The target was 30S ribosomal protein S6--L-glutamate ligase, from Planctomycetota.

Target sequence: MHLAVLASGNSWYLNDLRRAAAHRHRIDQVAFDLLRSHLHGSAAQVHSQNRDLAEYSAVLVRTMPPGSLERVVFRMDALAQLEATGTPVINSPRAIESAVDKYLALAKLQAVGLPIPPTVVCQSKDDAMDAFSALGGDVVVKPLFGGEGRGICRIADPDVAFRTFKALLQIDAVLYLQQFIDHEGCDLRLFVVGDEVLGIRRRNPSDWRTNVSRGAIAEPLDITIDLMEIAQRAARAVGAEIAGVDLLDGRDGRRWVLEVNAVPGWKALAETLEMDVAARVLTFIETRVEIQE

Starting binder sequence: MTFEEMKEVLEELLPDFIELIEDDDSENSWELFWQARFLRALLSDLIDYYYERGDPEEVEFLYEFLRRFEQYFDDEDDN

Computed backbone of the complex, before any changes:
């Protein structure tokens, strides 16, 4: 197949896809910031630079570069018009929009009955201080947008909370507070690709964060039927066909869904499982394209 | 306010910022800008707060943390 990948030219994931594609698939890098649409006749034409995206077998969406709200909205709307004309866009721009917004993603997970940690999202310091108390005085403060667990902090002191919310409001941030779930320094990263679910366990005995970048050790995870069902249900809740799903087991034995990512990375997963995850992604897209034909 | 918890917040935020600087992917520039603004706002408030209290060890830690953070911007003139 001829696949367009919306990514930077330096993307590790683009290079991994090109390696896995070998001579079986053609992979073209296309740029988000060069998306244009011509509204003419009966259908929208969507290009990146001089490349008509409708001529590709599919479009795989990777990380969007920074932009104003107006640019983000246009890029997603242009991809939605491309999808409406029959070109597969993976993930769908609607799924990406739902997942990138941590508030909307959690609301959708809750709506399908998946357990999420108690969460308050607000825009004023007084509401945030009230939420801090209502959540039990031990919270995780997160940026509304962002990836890879970056920019989160745990706060258990009300004066620290006050200073943190003051600083966030100075930069016009939305205040996102989530109850801290007491856990044994371990979480689960699941990767959904169509009907297949892969996973790792991340363990960090010295830090409540479990990201590998913070010194967490990743180990293979056996995917049980329960884990498969949770991951697939989480992906479907946001409409993602390829998704990262983060789970957390509390000390009380309760399992929580923390996050769904519609532009998931697979580098650590592939290394830990010693598996060609990019090849699995390409096989899924090829099958998806053949079914839609 | 426990200064020890504030130190933990700062030490939680700095590695994420360093990760973004060390990533060659231009797609991270928004997150880098956002986190730099957050860290600056937080450090500015904390330095003023502890300076007004006359807490010299806390102020010294915050200025040292600020130096660690700002060294990543000493090269912004390099473009």
């Amino acid at each position: 197949m001829h696949l367009a990948v919306l990514a930077s030219g330096n993307s590790w994931y683009l290079n991994d896809l090109r390696r896995a594609a070998a001579h079986r698939h053609r992979i073209d890098q296309v740029a988000f910031d060069l998306l244009r649409s011509h509204l003419h006749g009966s259908a929208a034409q969507v290009h990146s630079q001089n490349r008509d995206l409708a001529e590709y077998s599919a479009v795989l969406v990777r990380t969007m570069p920074p932009g104003s709200l107006e640019r983000v909205v246009f890029r997603m709307d242009a991809l939605a018009q491309l999808e409406a004309t029959g070109t597969p866009v993976i993930n769908s721009p609607r799924a990406i929009e739902s997942a990138v917004d941590k508030y909307l993603a959690l609301a959708k997970l809750q709506a399908v009955g998946l357990p999420i940690p108690p969460t308050v999202v607000c825009q004023s310091k007084d509401d945030a201080m009230d939420a801090f108390s209502a959540l039990g005085g031990d919270v995780v403060v997160k940026p509304l947008f962002g990836g890879e667990g970056r920019g989160i902090c745990r706060i258990a002191d009300p004066d620290v909370a006050f200073r943190t919310f003051k600083a966030l409001l100075q930069i016009d941030a939305v205040l996102y507070l989530q109850q801290f779930i007491d856990h044994e320094g371990c979480d689960l990263r699941l990767f959904v690709v169509g009907d297949e679910v892969l996973g790792i366990r991340r363990r960090n005995p010295s830090d409540w964060r479990t990201n590998v970048s913070r010194g967490a050790i990743a180990e293979p995870l056996d995917i049980t039927i329960d884990l498969m069902e949770i991951a697939q249900r989480a992906a479907r809740a946001v409409g993602a066909e390829i998704a990262g799903v983060d789970l957390l087991d509390g000390r009380d034995g309760r399992r929580w869904v923390l996050e769904v990512n519609a532009v998931p990375g697979w580098k650590a997963l592939a290394e830990t499982l010693e598996m060609d995850v990019a090849a699995r992604v390409l096989t899924f897209i090829e099958t998806r394209v053949e079914i839609q034909e | 306010m426990t200064f020890e918890e504030m130190k933990e917040v700062l030490e939680e935020l700095l590695p994420d910022f360093i990760e973004l600087i060390e990533d060659d992917d231009s797609e991270n520039s928004w997150e880098l800008f956002w986190q730099a603004r957050f860290l600056r706002a937080l450090l500015s408030d904390l330095i003023d707060y502890y300076y007004e209290r006359g807490d010299p060890e806390e102020v010294e830690f915050l200025y040292e943390f600020l130096r660690r953070f700002e060294q990543y911007f000493d090269d912004e003139d390099d473009n």

Every structure and binding outcome here was predicted by modeling, not measured.

## Design 1: M6Q

We began in the binder's first helix with M6Q, where Met6 had rested against the target's Val160 and Arg163. Note that predicted affinity weakened, so the starting binder remained our reference. The mutant could not be placed reliably; a polar amide probably suited the valine less well than methionine had.

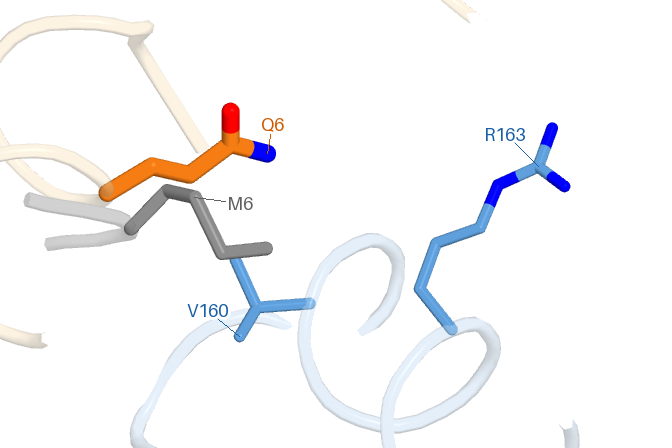
M6Q beside target Val160 and Arg163, with the old side chain gray, the new one orange and target residues blue. Only one of the repeated predictions is pictured each time, with dashes for its possible hydrogen bonds; the description keeps to bonds found in a majority of the models.

## Design 2: Q35D

Q35D changed a second-helix glutamine that lay against the target's Gly151. Predicted binding was impaired, and no convincing complex emerged. Perhaps aspartate was too short, or its charge was unwelcome beside the target's backbone.

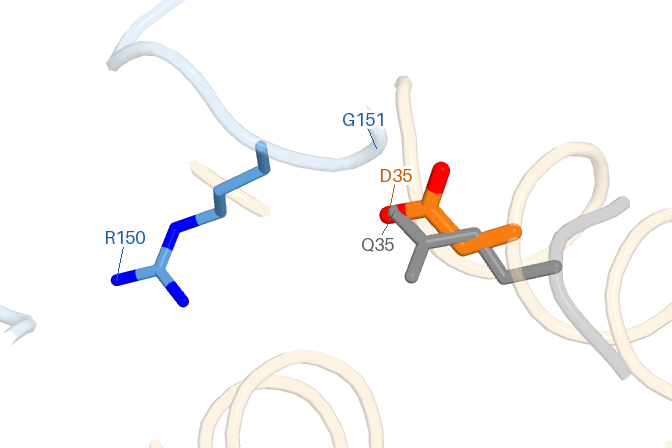
Q35D near target Arg150 and Gly151.

## Design 3: E12S, L20Y, L42I

Next came E12S and L20Y in the first helix, with L42I in the second. Glu12 had hydrogen-bonded to target Arg154, Trp208, Arg209 and Arg214, while Leu20 touched target Arg150 and Leu42 target Ala167. Modeling suggested looser binding than the reference. Without a dependable structure, I couldn't single out a cause.

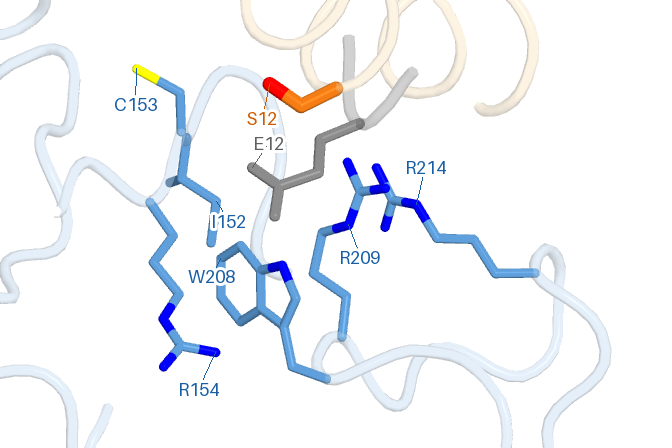
E12S near target Arg154, Trp208, Arg209 and Arg214.

## Design 4: R37L, F38L, Y49F

R37L, F38L and Y49F all fell in the second helix. Arg37 had met target Ile171, Phe38 had covered target Thr164, Ala167 and Leu168, and Tyr49 had leaned on target Arg163. I'd call this set a loser for predicted binding. Its placement was uncertain, though losing the Phe38 ring may have left a largely nonpolar patch underfilled.

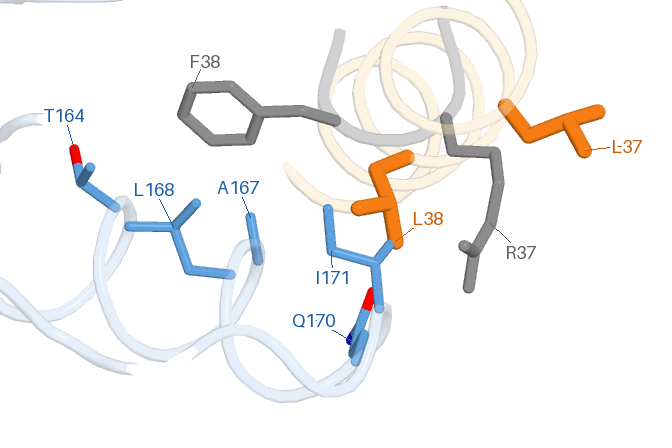
F38L and R37L, overlaid on the reference pose, near target Thr164, Leu168 and Ile171.

## Design 5: L42E

L42E replaced a second-helix leucine that sat against the target's Ala167. Here predicted affinity fell sharply. No reliable arrangement was found, but the likely cost was burying a charge against a methyl group, which cannot replace the water a carboxylate gives up.

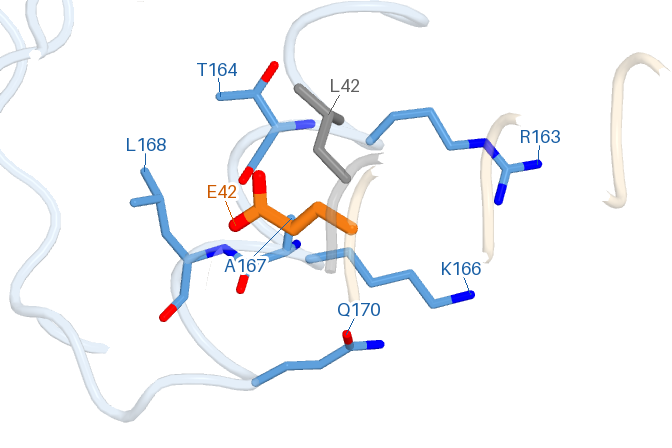
L42E, overlaid on the reference pose, near target Arg163, Lys166 and Ala167.

## Design 6: T2S, L46V

T2S altered the binder's opening loop, where Thr2 grazed target Asp157 and Val160, and L46V shortened a second-helix residue touching target Arg163. Predicted binding was greatly improved, and this became the reference.

Ser2 settled against target Asp157 with a backbone hydrogen bond. Val46 made no lasting contact, and binder Trp30 left target Pro66. A better-seated loop may explain the gain, although neither mutation was tried alone.

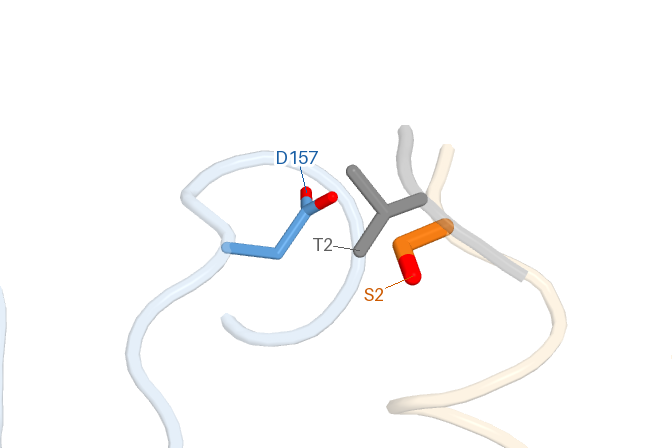
T2S beside target Asp157.

## Design 7: E12Q, F38N, A41W

E12Q changed the first-helix glutamate bonded to target Arg154 and Trp208, while F38N and A41W changed two second-helix residues touching target Ala167. The model pointed to far looser binding than the reference and offered no trustworthy pose. A polar asparagine and a bulky tryptophan could each have spoiled the nonpolar fit.

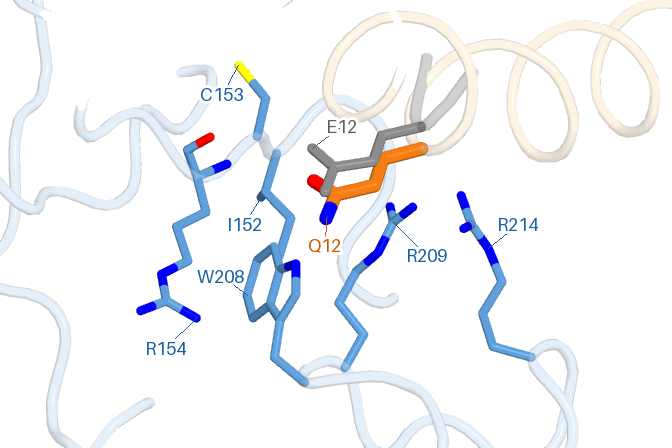
E12Q, overlaid on the reference pose, near target Arg154, Trp208 and Arg209.

## Design 8: Q35T, F38Q

Q35T and F38Q revisited the second helix, where Gln35 now only brushed target Arg150 and Gly151, and Phe38 still covered its patch around target Leu168. I'd call the pair a heavy loser for predicted binding. The new contacts were unresolved. Every design replacing Phe38 had fared worse, which suggested that its ring mattered, though other mutations always came along.

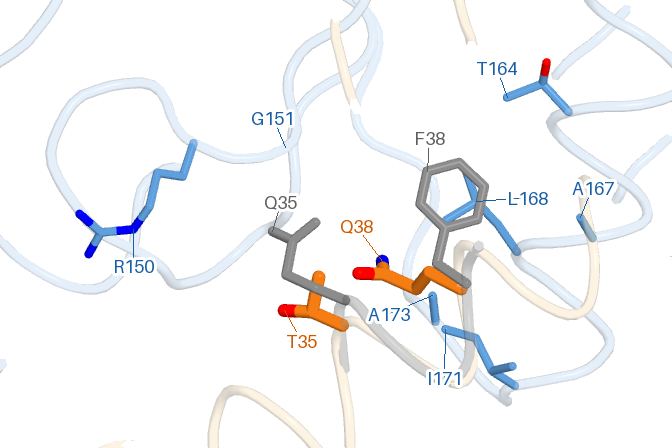
F38Q and Q35T, overlaid on the reference pose, near target Gly151, Ala167 and Leu168.

## Design 9: A41I

A41I enlarged a second-helix alanine facing the target's Ala167. Note that computed affinity dropped. Ile41 also reached target Gln170, and binder Trp30 regained target Pro66, but binder Met6, Arg37 and Asp45 lost contacts with target Arg163, Ile171 and Lys166, respectively. In this setting, the extra bulk may have shifted the binder.

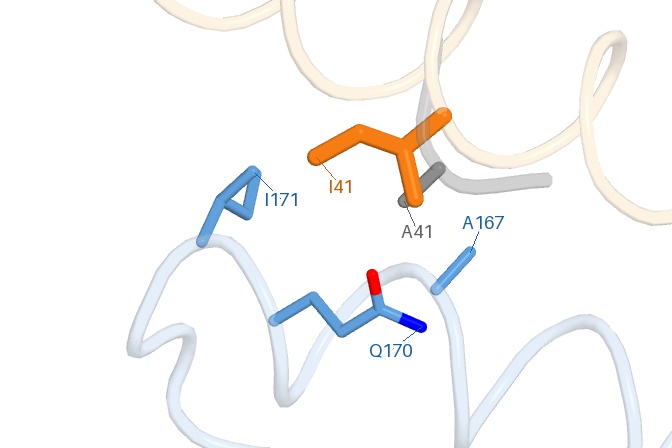
A41I near target Ala167, Gln170 and Ile171.

## Design 10: E27T, E31L, D45N

E27T, E31L and D45N each removed a negative charge. Glu27, in the connecting loop, had skimmed target Pro66. In the second helix, Glu31 had formed a salt bridge with target Arg150, and Asp45 with target Arg163 and Lys166. Predicted binding was severely impaired, with no credible pose. Losing those charge pairs seemed the likeliest reason.

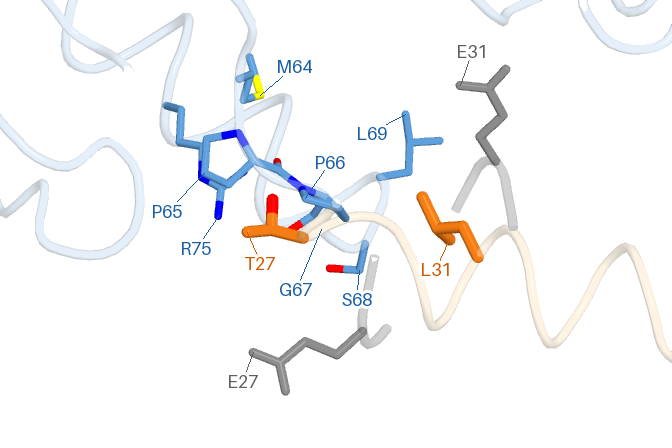
E27T and E31L, overlaid on the reference pose, with target Pro66, Gly67 and Arg75.

## Design 11: V9I, L13F, D25R

V9I and L13F enlarged first-helix residues touching target Cys153 and Gly151, respectively, and D25R reversed a loop charge near target Ser8 and Asn10. The modeled complex suggested much looser binding.

Ile9 additionally reached target Ile155, and Phe13 target Cys153, while Arg25 found no stable partner. Binder Met6 lost target Arg163, and binder Glu12 lost its bonds to target Arg154 and Trp208. Crowding or the charge reversal could have been responsible.

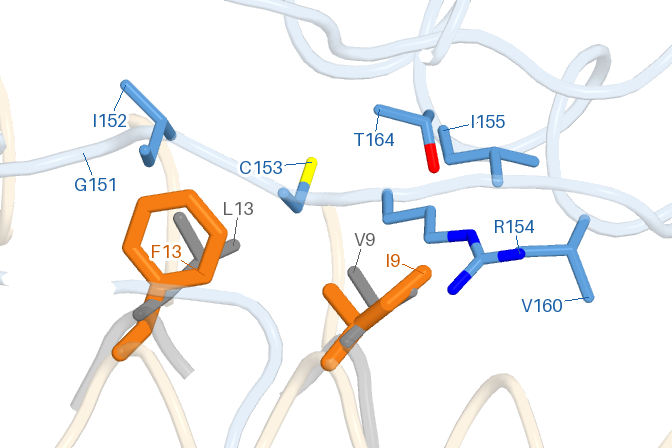
V9I and L13F near target Gly151, Cys153 and Ile155.

## Design 12: P15Y

P15Y replaced a first-helix proline that scarcely reached the target's Arg214. I'd call it a winner for predicted binding, and it joined T2S and L46V in the reference.

Tyr15 lay against that arginine, binder Leu13 gained target Cys153, and binder Trp30 recovered target Pro66, although Glu12 gave up its bonds to target Arg154 and Trp208. The aromatic ring probably suited arginine's flat, charged group, and removing proline may have steadied the helix.

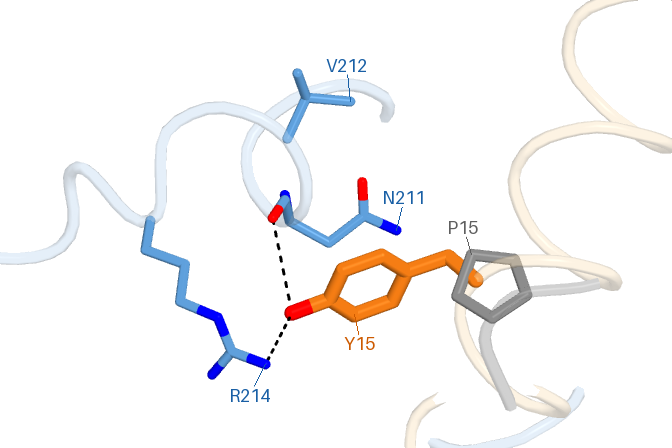
P15Y near target Asn211, Val212 and Arg214.

## Design 13: E5V

E5V changed a first-helix glutamate that touched target Ile155 and Val160 and hydrogen-bonded to the backbone of target Ala156 and Asp157. Predicted affinity weakened. Val5 kept only the Val160 contact, and binder Ser2 stopped resting on Asp157, though binder Met1 gained a backbone bond to target Asp159. Presumably valine's short, nonpolar side chain could not make up for the lost hydrogen bonds.

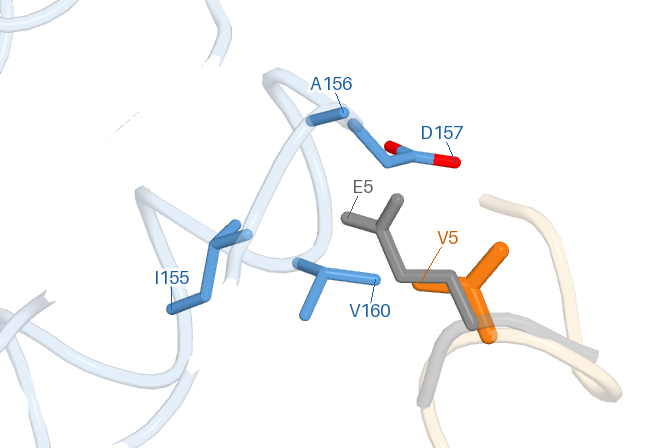
E5V near target Ile155, Ala156, Asp157 and Val160.

## Design 14: D23E

D23E lengthened a loop residue that had no regular partner on the target. Predicted binding was preserved, and the reference stayed unchanged. Glu23 formed a salt bridge with target Arg150, and binder Met1 bonded to target Asp159. A salt bridge from a flexible loop may only just repay its cost in lost motion and hydration.

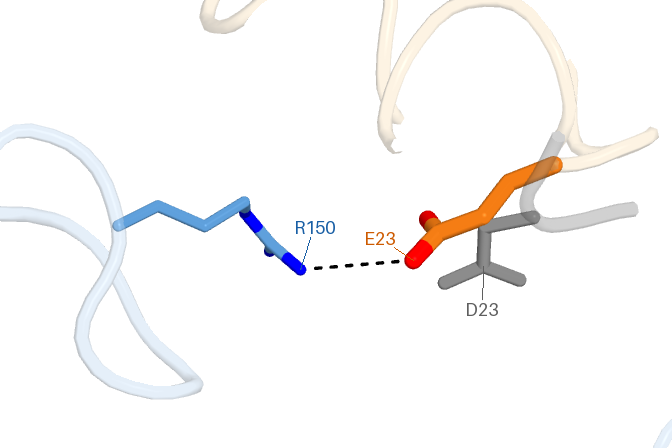
D23E beside target Arg150.

## Design 15: E8D, Q35F

E8D shortened a first-helix residue without persistent target contact, and Q35F replaced the second-helix glutamine that skirted target Arg150 and Gly151. The modeled complex suggested essentially unchanged binding, and neither mutation was kept. Asp8 stayed unengaged, Phe35 lay against both target residues, and binder Ala41 reached target Gln170. Apparently a ring fitted here without offering a clear advantage.

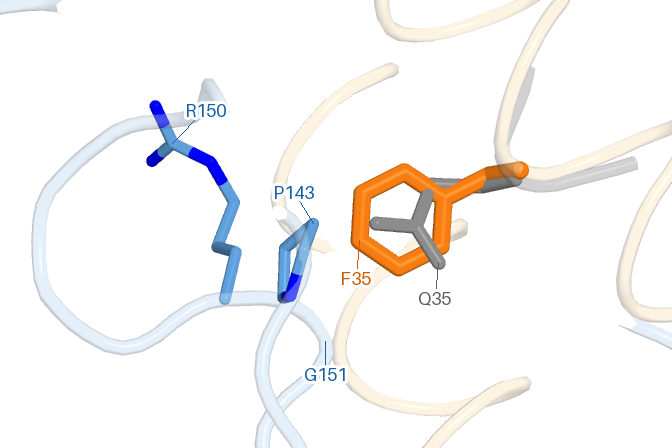
Q35F near target Pro143, Arg150 and Gly151.

## Design 16: E12G, F33I, A41I

E12G removed a first-helix side chain that by now only grazed target Arg209. In the second helix, F33I changed a residue with no consistent contact, and A41I again enlarged the alanine on target Ala167. I'd call this combination a winner for predicted binding, and it became the reference.

The Gly12 backbone hydrogen-bonded to target Arg214, Ile33 remained unengaged, and Ile41 touched target Ala167 and Gln170. Binder Asp45 lost its close packing with target Lys166 but kept the salt bridge. Since A41I alone had hurt an earlier reference, the other changes may have accommodated or outweighed it.

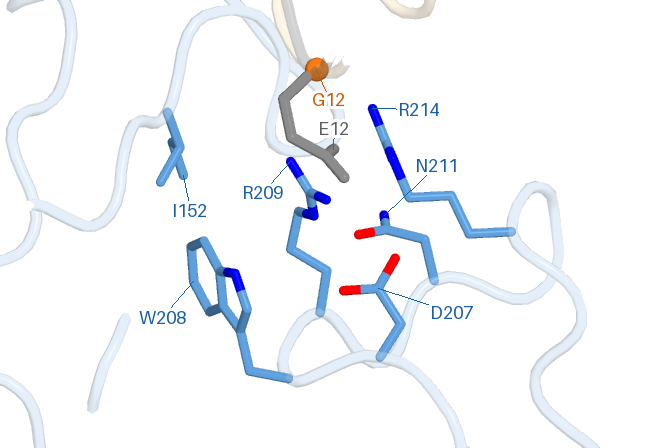
E12G near target Trp208, Arg209 and Arg214.

## What this target wanted

Design 16 was the best overall, with far better predicted binding than the start. It carried T2S, E12G, P15Y, F33I, A41I and L46V.

Final binder sequence: MSFEEMKEVLEGLLYDFIELIEDDDSENSWELIWQARFLRILLSDVIDYYYERGDPEEVEFLYEFLRRFEQYFDDEDDN

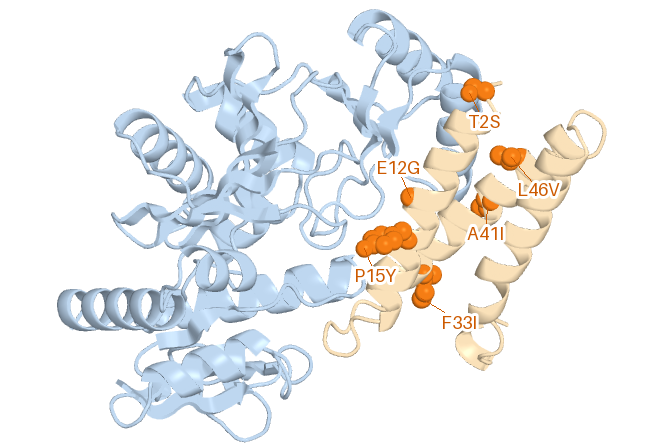
The final complex, with the target pale blue, the binder pale orange and side chains that differ from the start as orange spheres.

So what should you take away? The predictions favored a nonpolar face on the binder's second helix, with Trp34, Phe38 and Leu42 covering the target around Ala167, Leu168 and Ile171. They also favored keeping acids opposite the target's basic residues: binder Asp16 at Arg214, Glu31 at Arg150, and Asp45 at Arg163 and Lys166, though none was tested alone.

Along the binder's first helix, they favored nonpolar methionine at position 6, a glutamate at 5 that could reach the target's backbone, and tyrosine at 15 against target Arg214. Ser2 and Val46 helped as a pair, while Glu12 proved dispensable in the final setting.

The things to avoid were an acid at binder position 35 or 42, a polar residue at 6, and probably any loss of the ring at 38. And remember that extra contacts alone did not guarantee better predicted binding.